A histidine on a loop of signal peptidase I from Hazenella coriacea is the landmark of this site, with all three CDRs of a 122-residue nanobody gathered near it. Isoleucines and aromatic side chains make up much of the surface around it.

Target sequence: MSPNLDDGEIVVMKKAQGVERGEIIFFRSENYNYIKRVIGLPGDRLDLKGGRVYLNGSLLEERYLGQLDQIEIESIHVPKDHLFVLGDDRLNSIDSRHFGFIPIKNVEGIILQ

Starting nanobody: QVQLVESGGGSAQPGGSLRLSCAVSGSISNIVFMGWFRQAPGKQRELVARIHKAFGIPNYADSVKGRFTISRDNGWNTVYLQSNSLKPEDSAVYYCNVDIVDHRKQEKYYYWGQGTQVTVSS

This is the structural model for those sequences.
């Protein structure tokens, strides 16, 4: 997800209580706005290995992205009331691999296609 | 900006131990990783160990698992590497490393210490 994407007609202001895995959310972190995909929900276990995401022990099937990053982090447990998010452009995205979990209360909307 | 000051390098006998320290100062709130890399003559720099700040999860190179332990103080102002059961193959210059992000610019920055020599006798 590029942080400089226009937020015109594609941004929908939806309450955060319905956030589902795979949705693209609009949220604030560190006083800046972000648009990222929800990968982990509360209670999920994630492992990042070889540019791949393992969700609860299973390889997550993802659409083809460009080059994959080499960040390896094992045994990530998503806490209560938090999300783990990733940008689809893995090499250029600043996301939970860097700033960690996102409080659900920081979600301002869900982006619909 | 971040400044890094390493200490604790030196010579050891095989099977011995050394404790490396890296004092980190400056803007530490945007730290992603803190850790240690090493470079032996004629080789590329390689990860030894690092800790993800947000998750608190360490990552070790296979060659040091079970022998080296990375740790930090509560304020994330100092990162340590306890290097036990040293082997001649561990001889290298060890570099402290800090990765940070700039959220406004969406950019990643990497900071390196000047390095500290670890020499393990043959």
């Amino acid at each position: 997800m590029s942080p400089n994407l226009d937020d015109g007609e594609i941004v929908v202001m939806k309450k955060a209580q319905g956030v589902e895995r795979g949705e693209i959310i609009f949220f604030r972190s560190e006083n800046y706005n972000y648009i990222k995909r929800v990968i982990g929900l509360p209670g999920d276990r994630l492992d990042l290995k070889g540019g791949r995401v393992y969700l609860n022990g299973s390889l997550l099937e993802e659409r083809y992205l460009g080059q994959l990053d080499q960040i390896e982090i094992e045994s990530i447990h998503v806490p209560k009331d938090h999300l783990f998010v990733l940008g689809d452009d893995r090499l250029n995205s600043i996301d939970s691999r860097h700033f960690g979990f996102i409080p659900i209360k920081n979600v301002e909307g869900i982006i619909l296609q | 900006q971040v400044q890094l000051v390493e200490s604790g390098g030196g010579s050891a006998q095989p099977g011995g131990s050394l404790r490396l320290s890296c004092a980190v100062s400056g803007s530490i709130s945007n730290i992603v990783f803190m850790g240690w890399f090493r470079q032996a003559p004629g080789k590329q720099r390689e990860l030894v160990a690092r800790i993800h700040k947000a998750f608190g999860i360490p990552n070790y190179a296979d060659s040091v698992k079970g022998r080296f332990t990375i740790s930090r103080d509560n304020g994330w102002n100092t990162v340590y590497l306890q290097s036990n059961s040293l082997k001649p193959e561990d001889s290298a210059v060890y570099y402290c490393n800090v990765d940070i992000v700039d959220h406004r610019k969406q950019e990643k920055y990497y900071y390196w210490g000047q390095g500290t020599q670890v020499t393990v006798s043959s």

The complexes described here are models, and every binding outcome is a prediction drawn from them rather than a measurement. Numbering runs sequentially along each chain, with no antibody scheme, so the landmark is the target's His98. Each trial makes its substitutions in the best nanobody so far, the baseline.

## Trial 1: position 55

Aspartate goes in place of Phe55, whose ring in CDR2 lies against the target's Ile73, Ile76, Phe84, Gly100 and Phe101. For this substitution, predicted binding is far lower, and the baseline stays. The variant has no reliable pose. Most likely a short, charged side chain cannot fill this greasy pocket and pays heavily for shedding its water.

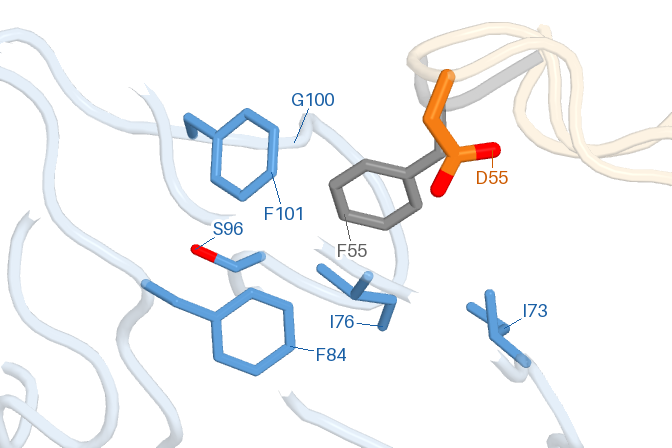
Aspartate (orange) in place of Phe55 (gray), laid onto the earlier pose, with target residues including Ile73, Ile76, Phe84 and Phe101 in blue. The close-ups each come from a single predicted structure, whose polar contacts are dashed; the text goes by what most predictions agree on, which may be fewer bonds.

## Trial 2: positions 55 and 101

Valine goes in place of the pocket residue Phe55, and serine in place of Val101, which rests on the target's Ile94 and His98 from CDR3. This binder is a far weaker predicted hit than the baseline. No convincing complex forms. Both substitutions remove nonpolar surface, and either could be responsible.

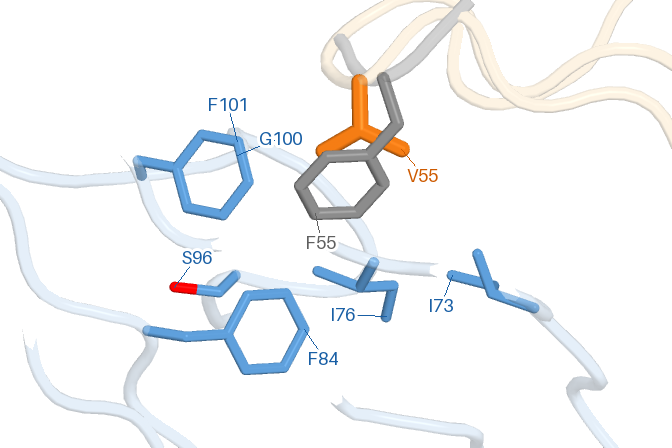
Valine in place of Phe55, with the target's Ile73, Ile76, Phe84 and Phe101.

## Trial 3: position 103

Tryptophan goes in place of His103, a CDR3 residue that touches the target's Glu30, Tyr32 and Phe99 and hydrogen-bonds to its Tyr34. We'd expect this variant to bind more weakly than the baseline. The indole meets the target's Ser29, Tyr34 and Phe99 but gives up Glu30, Tyr32 and the hydrogen bond, and the binder's Phe33 and Lys108 lose packing too. The larger ring probably fits this partly polar spot poorly.

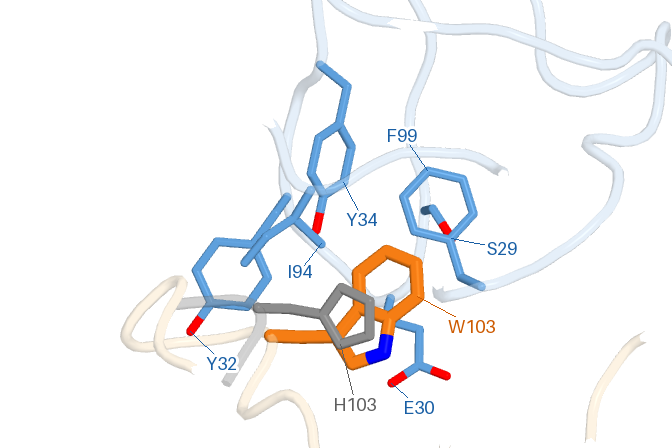
Tryptophan in place of His103, with the target's Ser29, Glu30, Tyr32, Tyr34 and Phe99.

## Trial 4: positions 55 and 104

Here arginine stands in place of Phe55 in the pocket, and valine in place of Arg104, which leans on the target's Tyr32. For this pair, modelled binding is far lower, with no trustworthy pose. Burying a charge among isoleucines and phenylalanines is a plausible cause, though the valine may contribute.

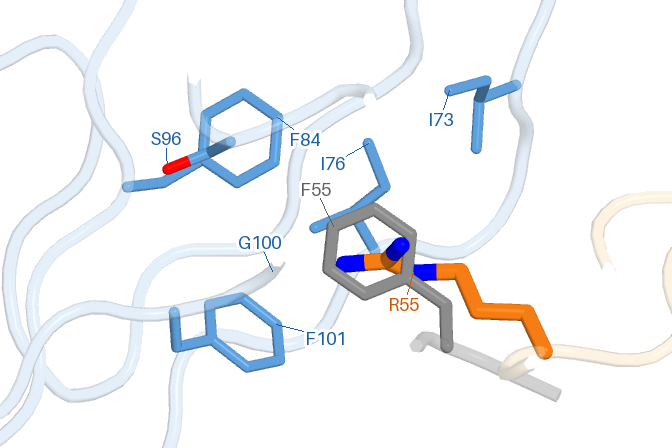
Arginine in place of Phe55, with the target's Ile73, Ile76, Phe84 and Phe101.

## Trial 5: positions 32 and 55

Isoleucine goes in place of both the binder's Val32, a CDR1 contact with the target's His98, and its pocket residue Phe55. The result is a far weaker predicted hit, and its placement is uncertain. As with valine at 55, a second substitution clouds the reading, but a branched hydrophobe seems a poor stand-in for a flat ring.

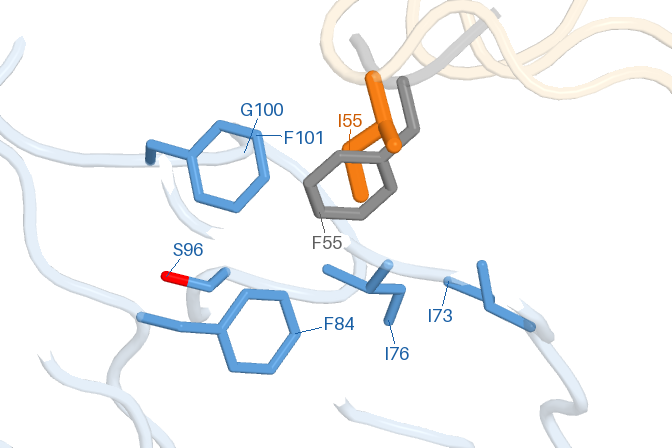
Isoleucine in place of Phe55, with the target's Ile73, Ile76, Phe84 and Phe101.

## Trial 6: positions 54 and 101

Glycine goes in place of Ala54, which only grazes the target's His98, Phe99 and Gly100, and glutamine in place of Val101, over the target's Ile94 and His98. We'd expect much weaker binding than the baseline's. The model settles on no clear pose. Glycine may loosen CDR2, or the amide may sit badly on a nonpolar patch.

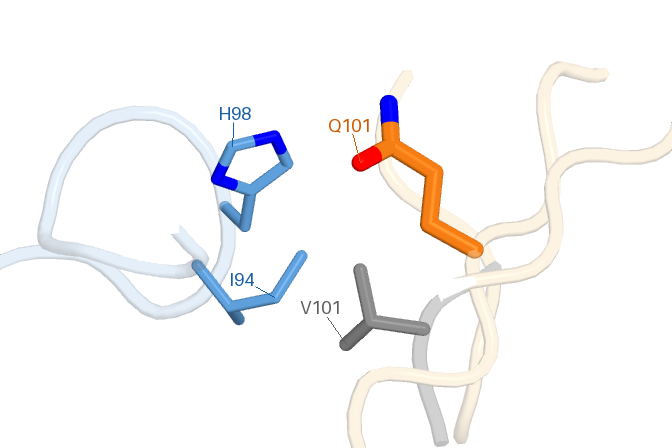
Glutamine in place of Val101, with the target's Ile94 and His98.

## Trial 7: positions 54 and 104

Leucine goes in place of the lightly engaged Ala54, and lysine in place of Arg104, beside the target's Tyr32. For these substitutions, computed binding is lower. Leucine reaches the target's Phe99 and lysine keeps Tyr32, but the binder's Phe55 parts from the target's Ile76, and its Ile57 from Ile73. Extra bulk at 54 may push CDR2 off its seat, though the lysine cannot be excluded.

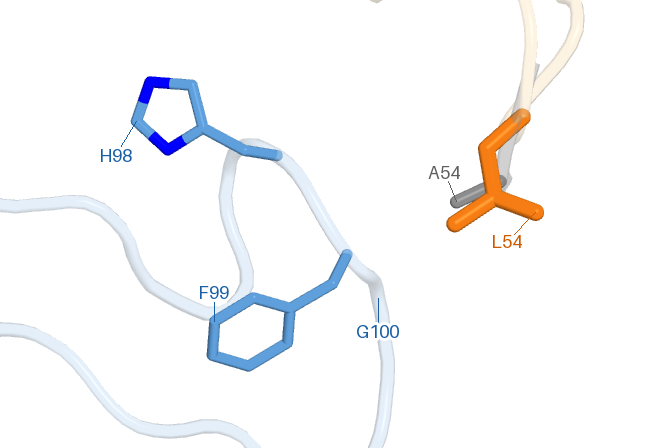
Leucine in place of Ala54, with the target's His98, Phe99 and Gly100.

## Trial 8: positions 55 and 108

Histidine goes in place of Phe55 in the pocket, and arginine in place of Lys108, which lies along the target's Ile94 and His98. This binder is predicted to be a far weaker hit and has no dependable pose. The imidazole may be too small and polar for the pocket, although the arginine could share the blame.

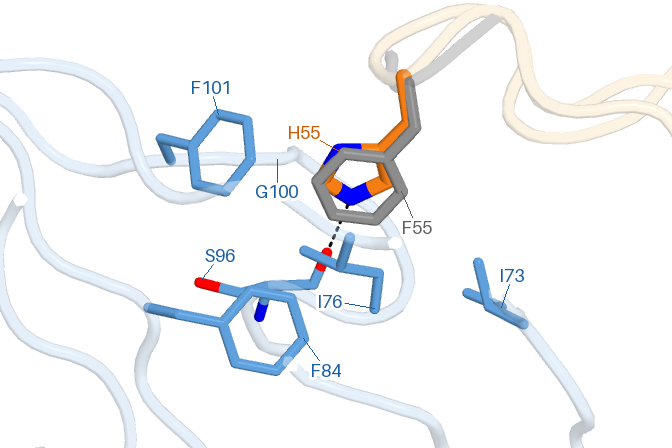
Histidine in place of Phe55, with the target's Ile73, Ile76, Phe84 and Phe101.

## Trial 9: positions 57 and 106

Threonine goes in place of Ile57, which covers the target's Ile73 and Ile76, and asparagine in place of Gln106, which touches the target's Tyr34. Expected binding is weaker than the baseline's. Threonine merely brushes the target's Ile73, Glu74 and Ser75, while asparagine sits on Ile94. The binder's His103 loses the target's Glu30, and its Lys108 loses Ile94. Thinner hydrophobic cover beside the pocket may be part of the cost.

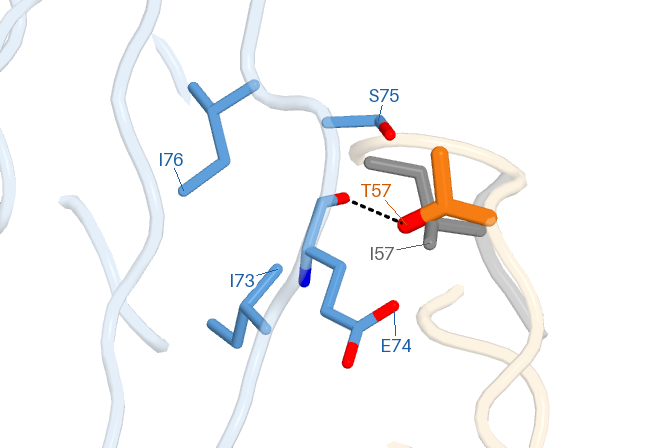
Threonine in place of Ile57, with the target's Ile73, Glu74, Ser75 and Ile76.

## Trial 10: position 101

Lysine goes in place of Val101, against the target's Ile94 and His98. For this substitution, predicted binding is lower. Lysine keeps both contacts, but the binder's His103 comes off the target's Glu30 and Phe99, and its Lys108 off Ile94. A long, charged side chain here seems to unsettle the rest of CDR3.

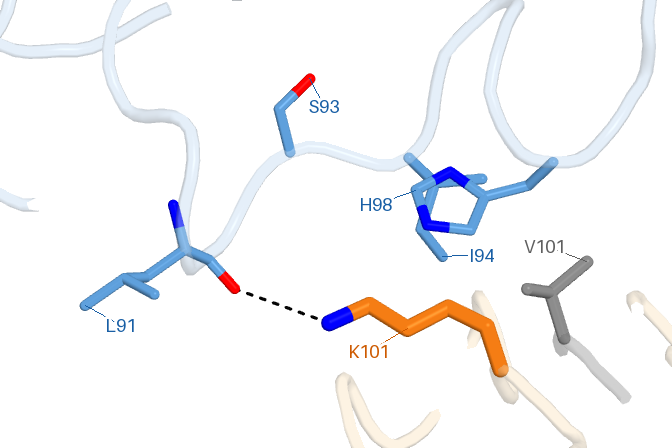
Lysine in place of Val101, with the target's Leu91, Ser93, Ile94 and His98.

## Trial 11: positions 55 and 103

Tyrosine goes in place of the pocket residue Phe55, and arginine in place of His103, the hydrogen-bond partner of the target's Tyr34. This binder is a stronger predicted hit and becomes the baseline, carrying both substitutions forward.

Tyrosine keeps all the phenylalanine's packing and adds a hydrogen bond to the backbone of the target's Ser96. Arginine keeps the histidine's contacts and adds a hydrogen bond to the target's Ser29. Elsewhere, the binder's Ile57 gains the target's Glu74, and its Lys108 loses Ile94. Both substitutions add a polar link without sacrificing their own packing, so either could explain the gain.

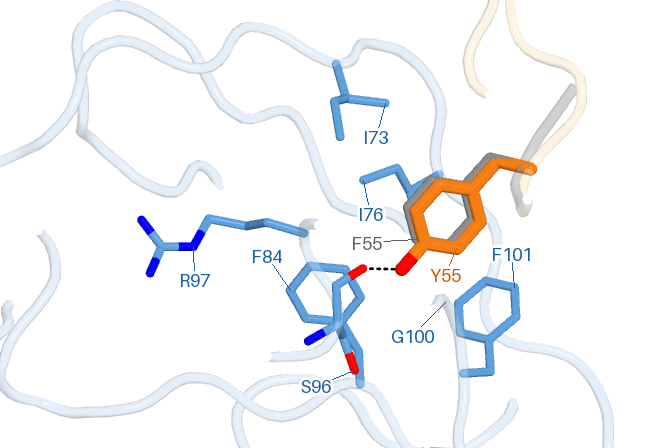
Tyrosine in place of Phe55, with the target's Ile73, Ile76, Phe84, Ser96 and Phe101.

## Trial 12: positions 106 and 107

Arginine goes in place of Gln106, which now rests on the target's Ile94, and tyrosine in place of Glu107, which hardly reaches that residue. We'd expect weaker binding than the new baseline's. Arginine keeps Ile94 but comes close to the target's Lys36, tyrosine stays marginal, and the binder's Lys108 leaves the target's His98. Repulsion between positive charges is a reasonable suspect, perhaps compounded by removing the glutamate.

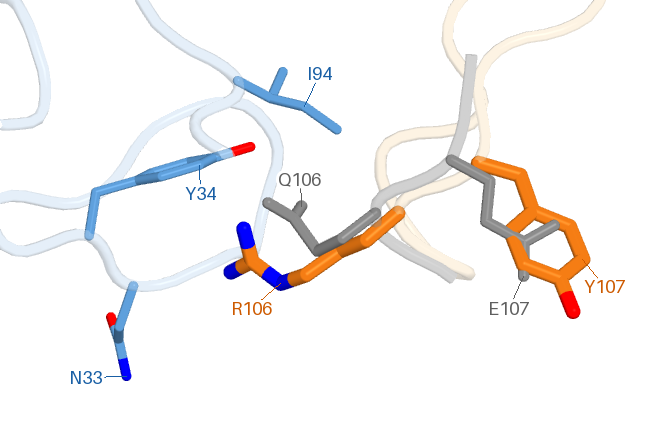
Arginine in place of Gln106 and tyrosine in place of Glu107, with the target's Asn33, Tyr34 and Ile94.

## Trial 13: positions 28 and 103

Threonine goes in place of Ile28, a CDR1 residue with no lasting target contact, and histidine in place of Arg103, which bonds to the target's Ser29 and Tyr34. For this pair, predicted binding is about steady, and the baseline stays.

Threonine remains out of contact, and histidine keeps everything but the Ser29 bond. The binder's Arg50 and Gln106 gain hydrogen bonds to the target's backbone, while its Tyr55 and Ile57 lose some packing. Since undoing the arginine seems to cost so little, Tyr55 probably supplies most of the earlier gain, provided the threonine is neutral.

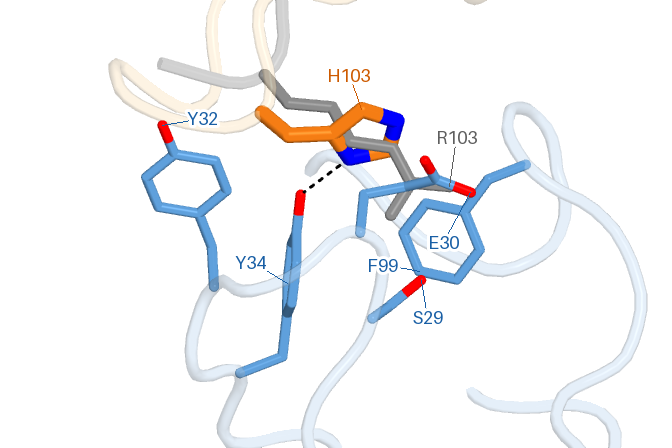
Histidine in place of Arg103, with the target's Ser29, Glu30, Tyr32, Tyr34 and Phe99.

## Trial 14: positions 55 and 103

Glutamine goes in place of Tyr55, which fills the pocket and bonds to the target's Ser96, and isoleucine in place of Arg103, the partner of the target's Ser29 and Tyr34. This binder is a far weaker predicted hit, without a credible pose. Losing the ring at 55 fits the earlier pattern, but losing the hydrogen-bonding side chain at 103 may matter too.

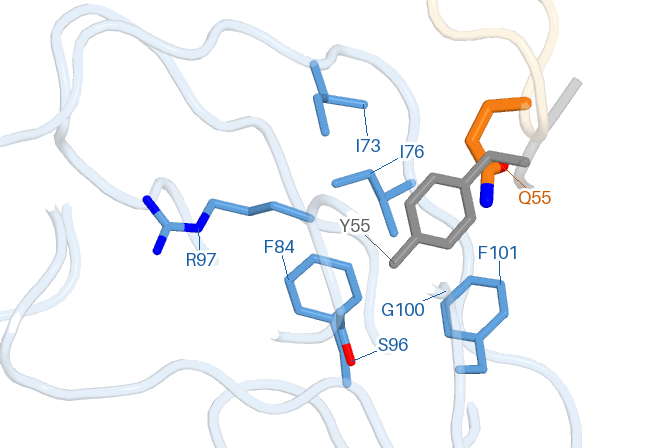
Glutamine in place of Tyr55, with the target's Ile73, Ile76, Phe84, Ser96 and Phe101.

## Trial 15: positions 103 and 104

Asparagine goes in place of Arg103, which spans the target's Ser29, Glu30, Tyr32, Tyr34 and Phe99, and tyrosine in place of Arg104, on the target's Tyr32. We'd expect this variant to bind more weakly than the baseline. Both new side chains touch only Tyr32, and the binder's Ile57 loses the target's Glu74. Asparagine looks too short to make the hydrogen bonds, though the tyrosine's share is unknown.

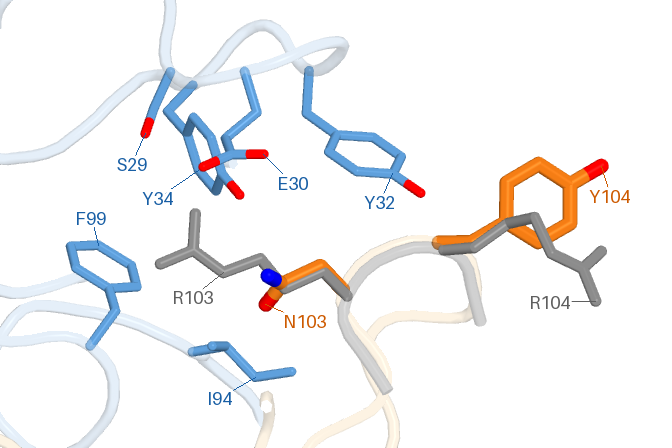
Asparagine in place of Arg103 and tyrosine in place of Arg104, with the target's Ser29, Glu30, Tyr32, Tyr34 and Phe99.

## Trial 16: position 101

Isoleucine goes in place of Val101, on the target's Ile94 and His98. For this substitution, predicted binding is higher, and the variant becomes the baseline. Isoleucine holds both contacts and extends to the target's Phe99. The binder's Lys108 regains Ile94, while its Ile57 loses Glu74. One extra carbon probably fills spare room while preserving the nonpolar character that serine, glutamine and lysine give up.

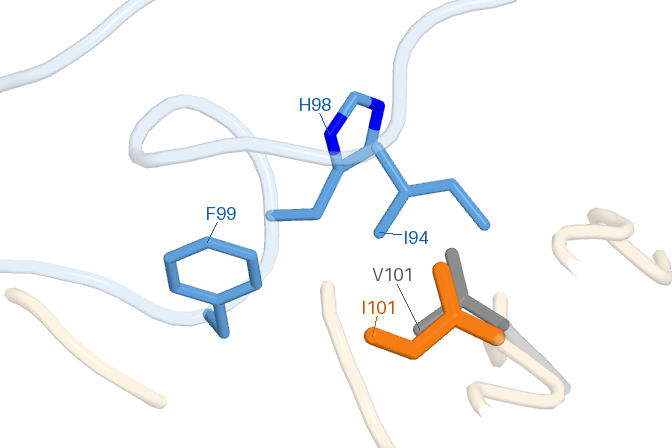
Isoleucine in place of Val101, with the target's Ile94, His98 and Phe99.

## The overall best and what the site favors

The best design carries tyrosine in place of Phe55, isoleucine in place of Val101 and arginine in place of His103. Its predicted binding is far better than the starting nanobody's, and its interface is modelled with confidence.

Final nanobody: QVQLVESGGGSAQPGGSLRLSCAVSGSISNIVFMGWFRQAPGKQRELVARIHKAYGIPNYADSVKGRFTISRDNGWNTVYLQSNSLKPEDSAVYYCNVDIIDRRKQEKYYYWGQGTQVTVSS

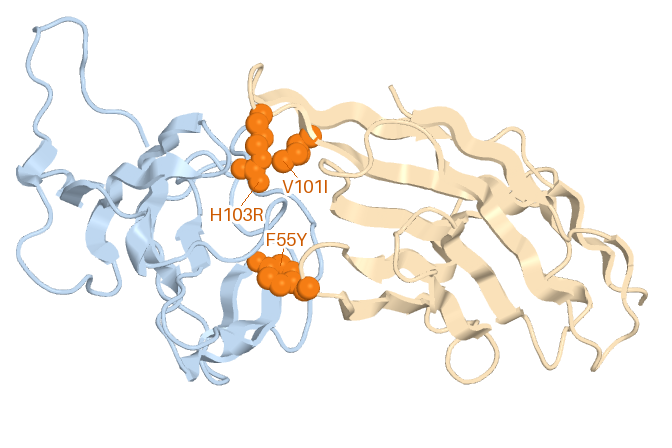
The whole final complex, with the target pale blue, the binder pale orange and the side chains that differ from the start as orange spheres.

Above all, the predictions favor a six-membered aromatic ring at binder position 55, in the pocket formed by the target's Ile73, Ile76, Phe84, Gly100 and Phe101. Tyrosine appears best, as it also bonds to the backbone of the target's Ser96. At 101 they favor a branched hydrophobe, isoleucine over valine, against the target's Ile94, His98 and Phe99. At 103, arginine or histidine serves, packing on the target's Glu30, Tyr32 and Phe99 while hydrogen-bonding to its Tyr34.

The predictions disfavor charged, small polar or aliphatic side chains at 55, lysine at 101 and tryptophan at 103. On the less certain evidence of paired substitutions, they also favor keeping alanine at 54 and isoleucine at 57, avoiding polar residues at 101 and short ones at 103, and keeping positive charge away from 106, near the target's Lys36.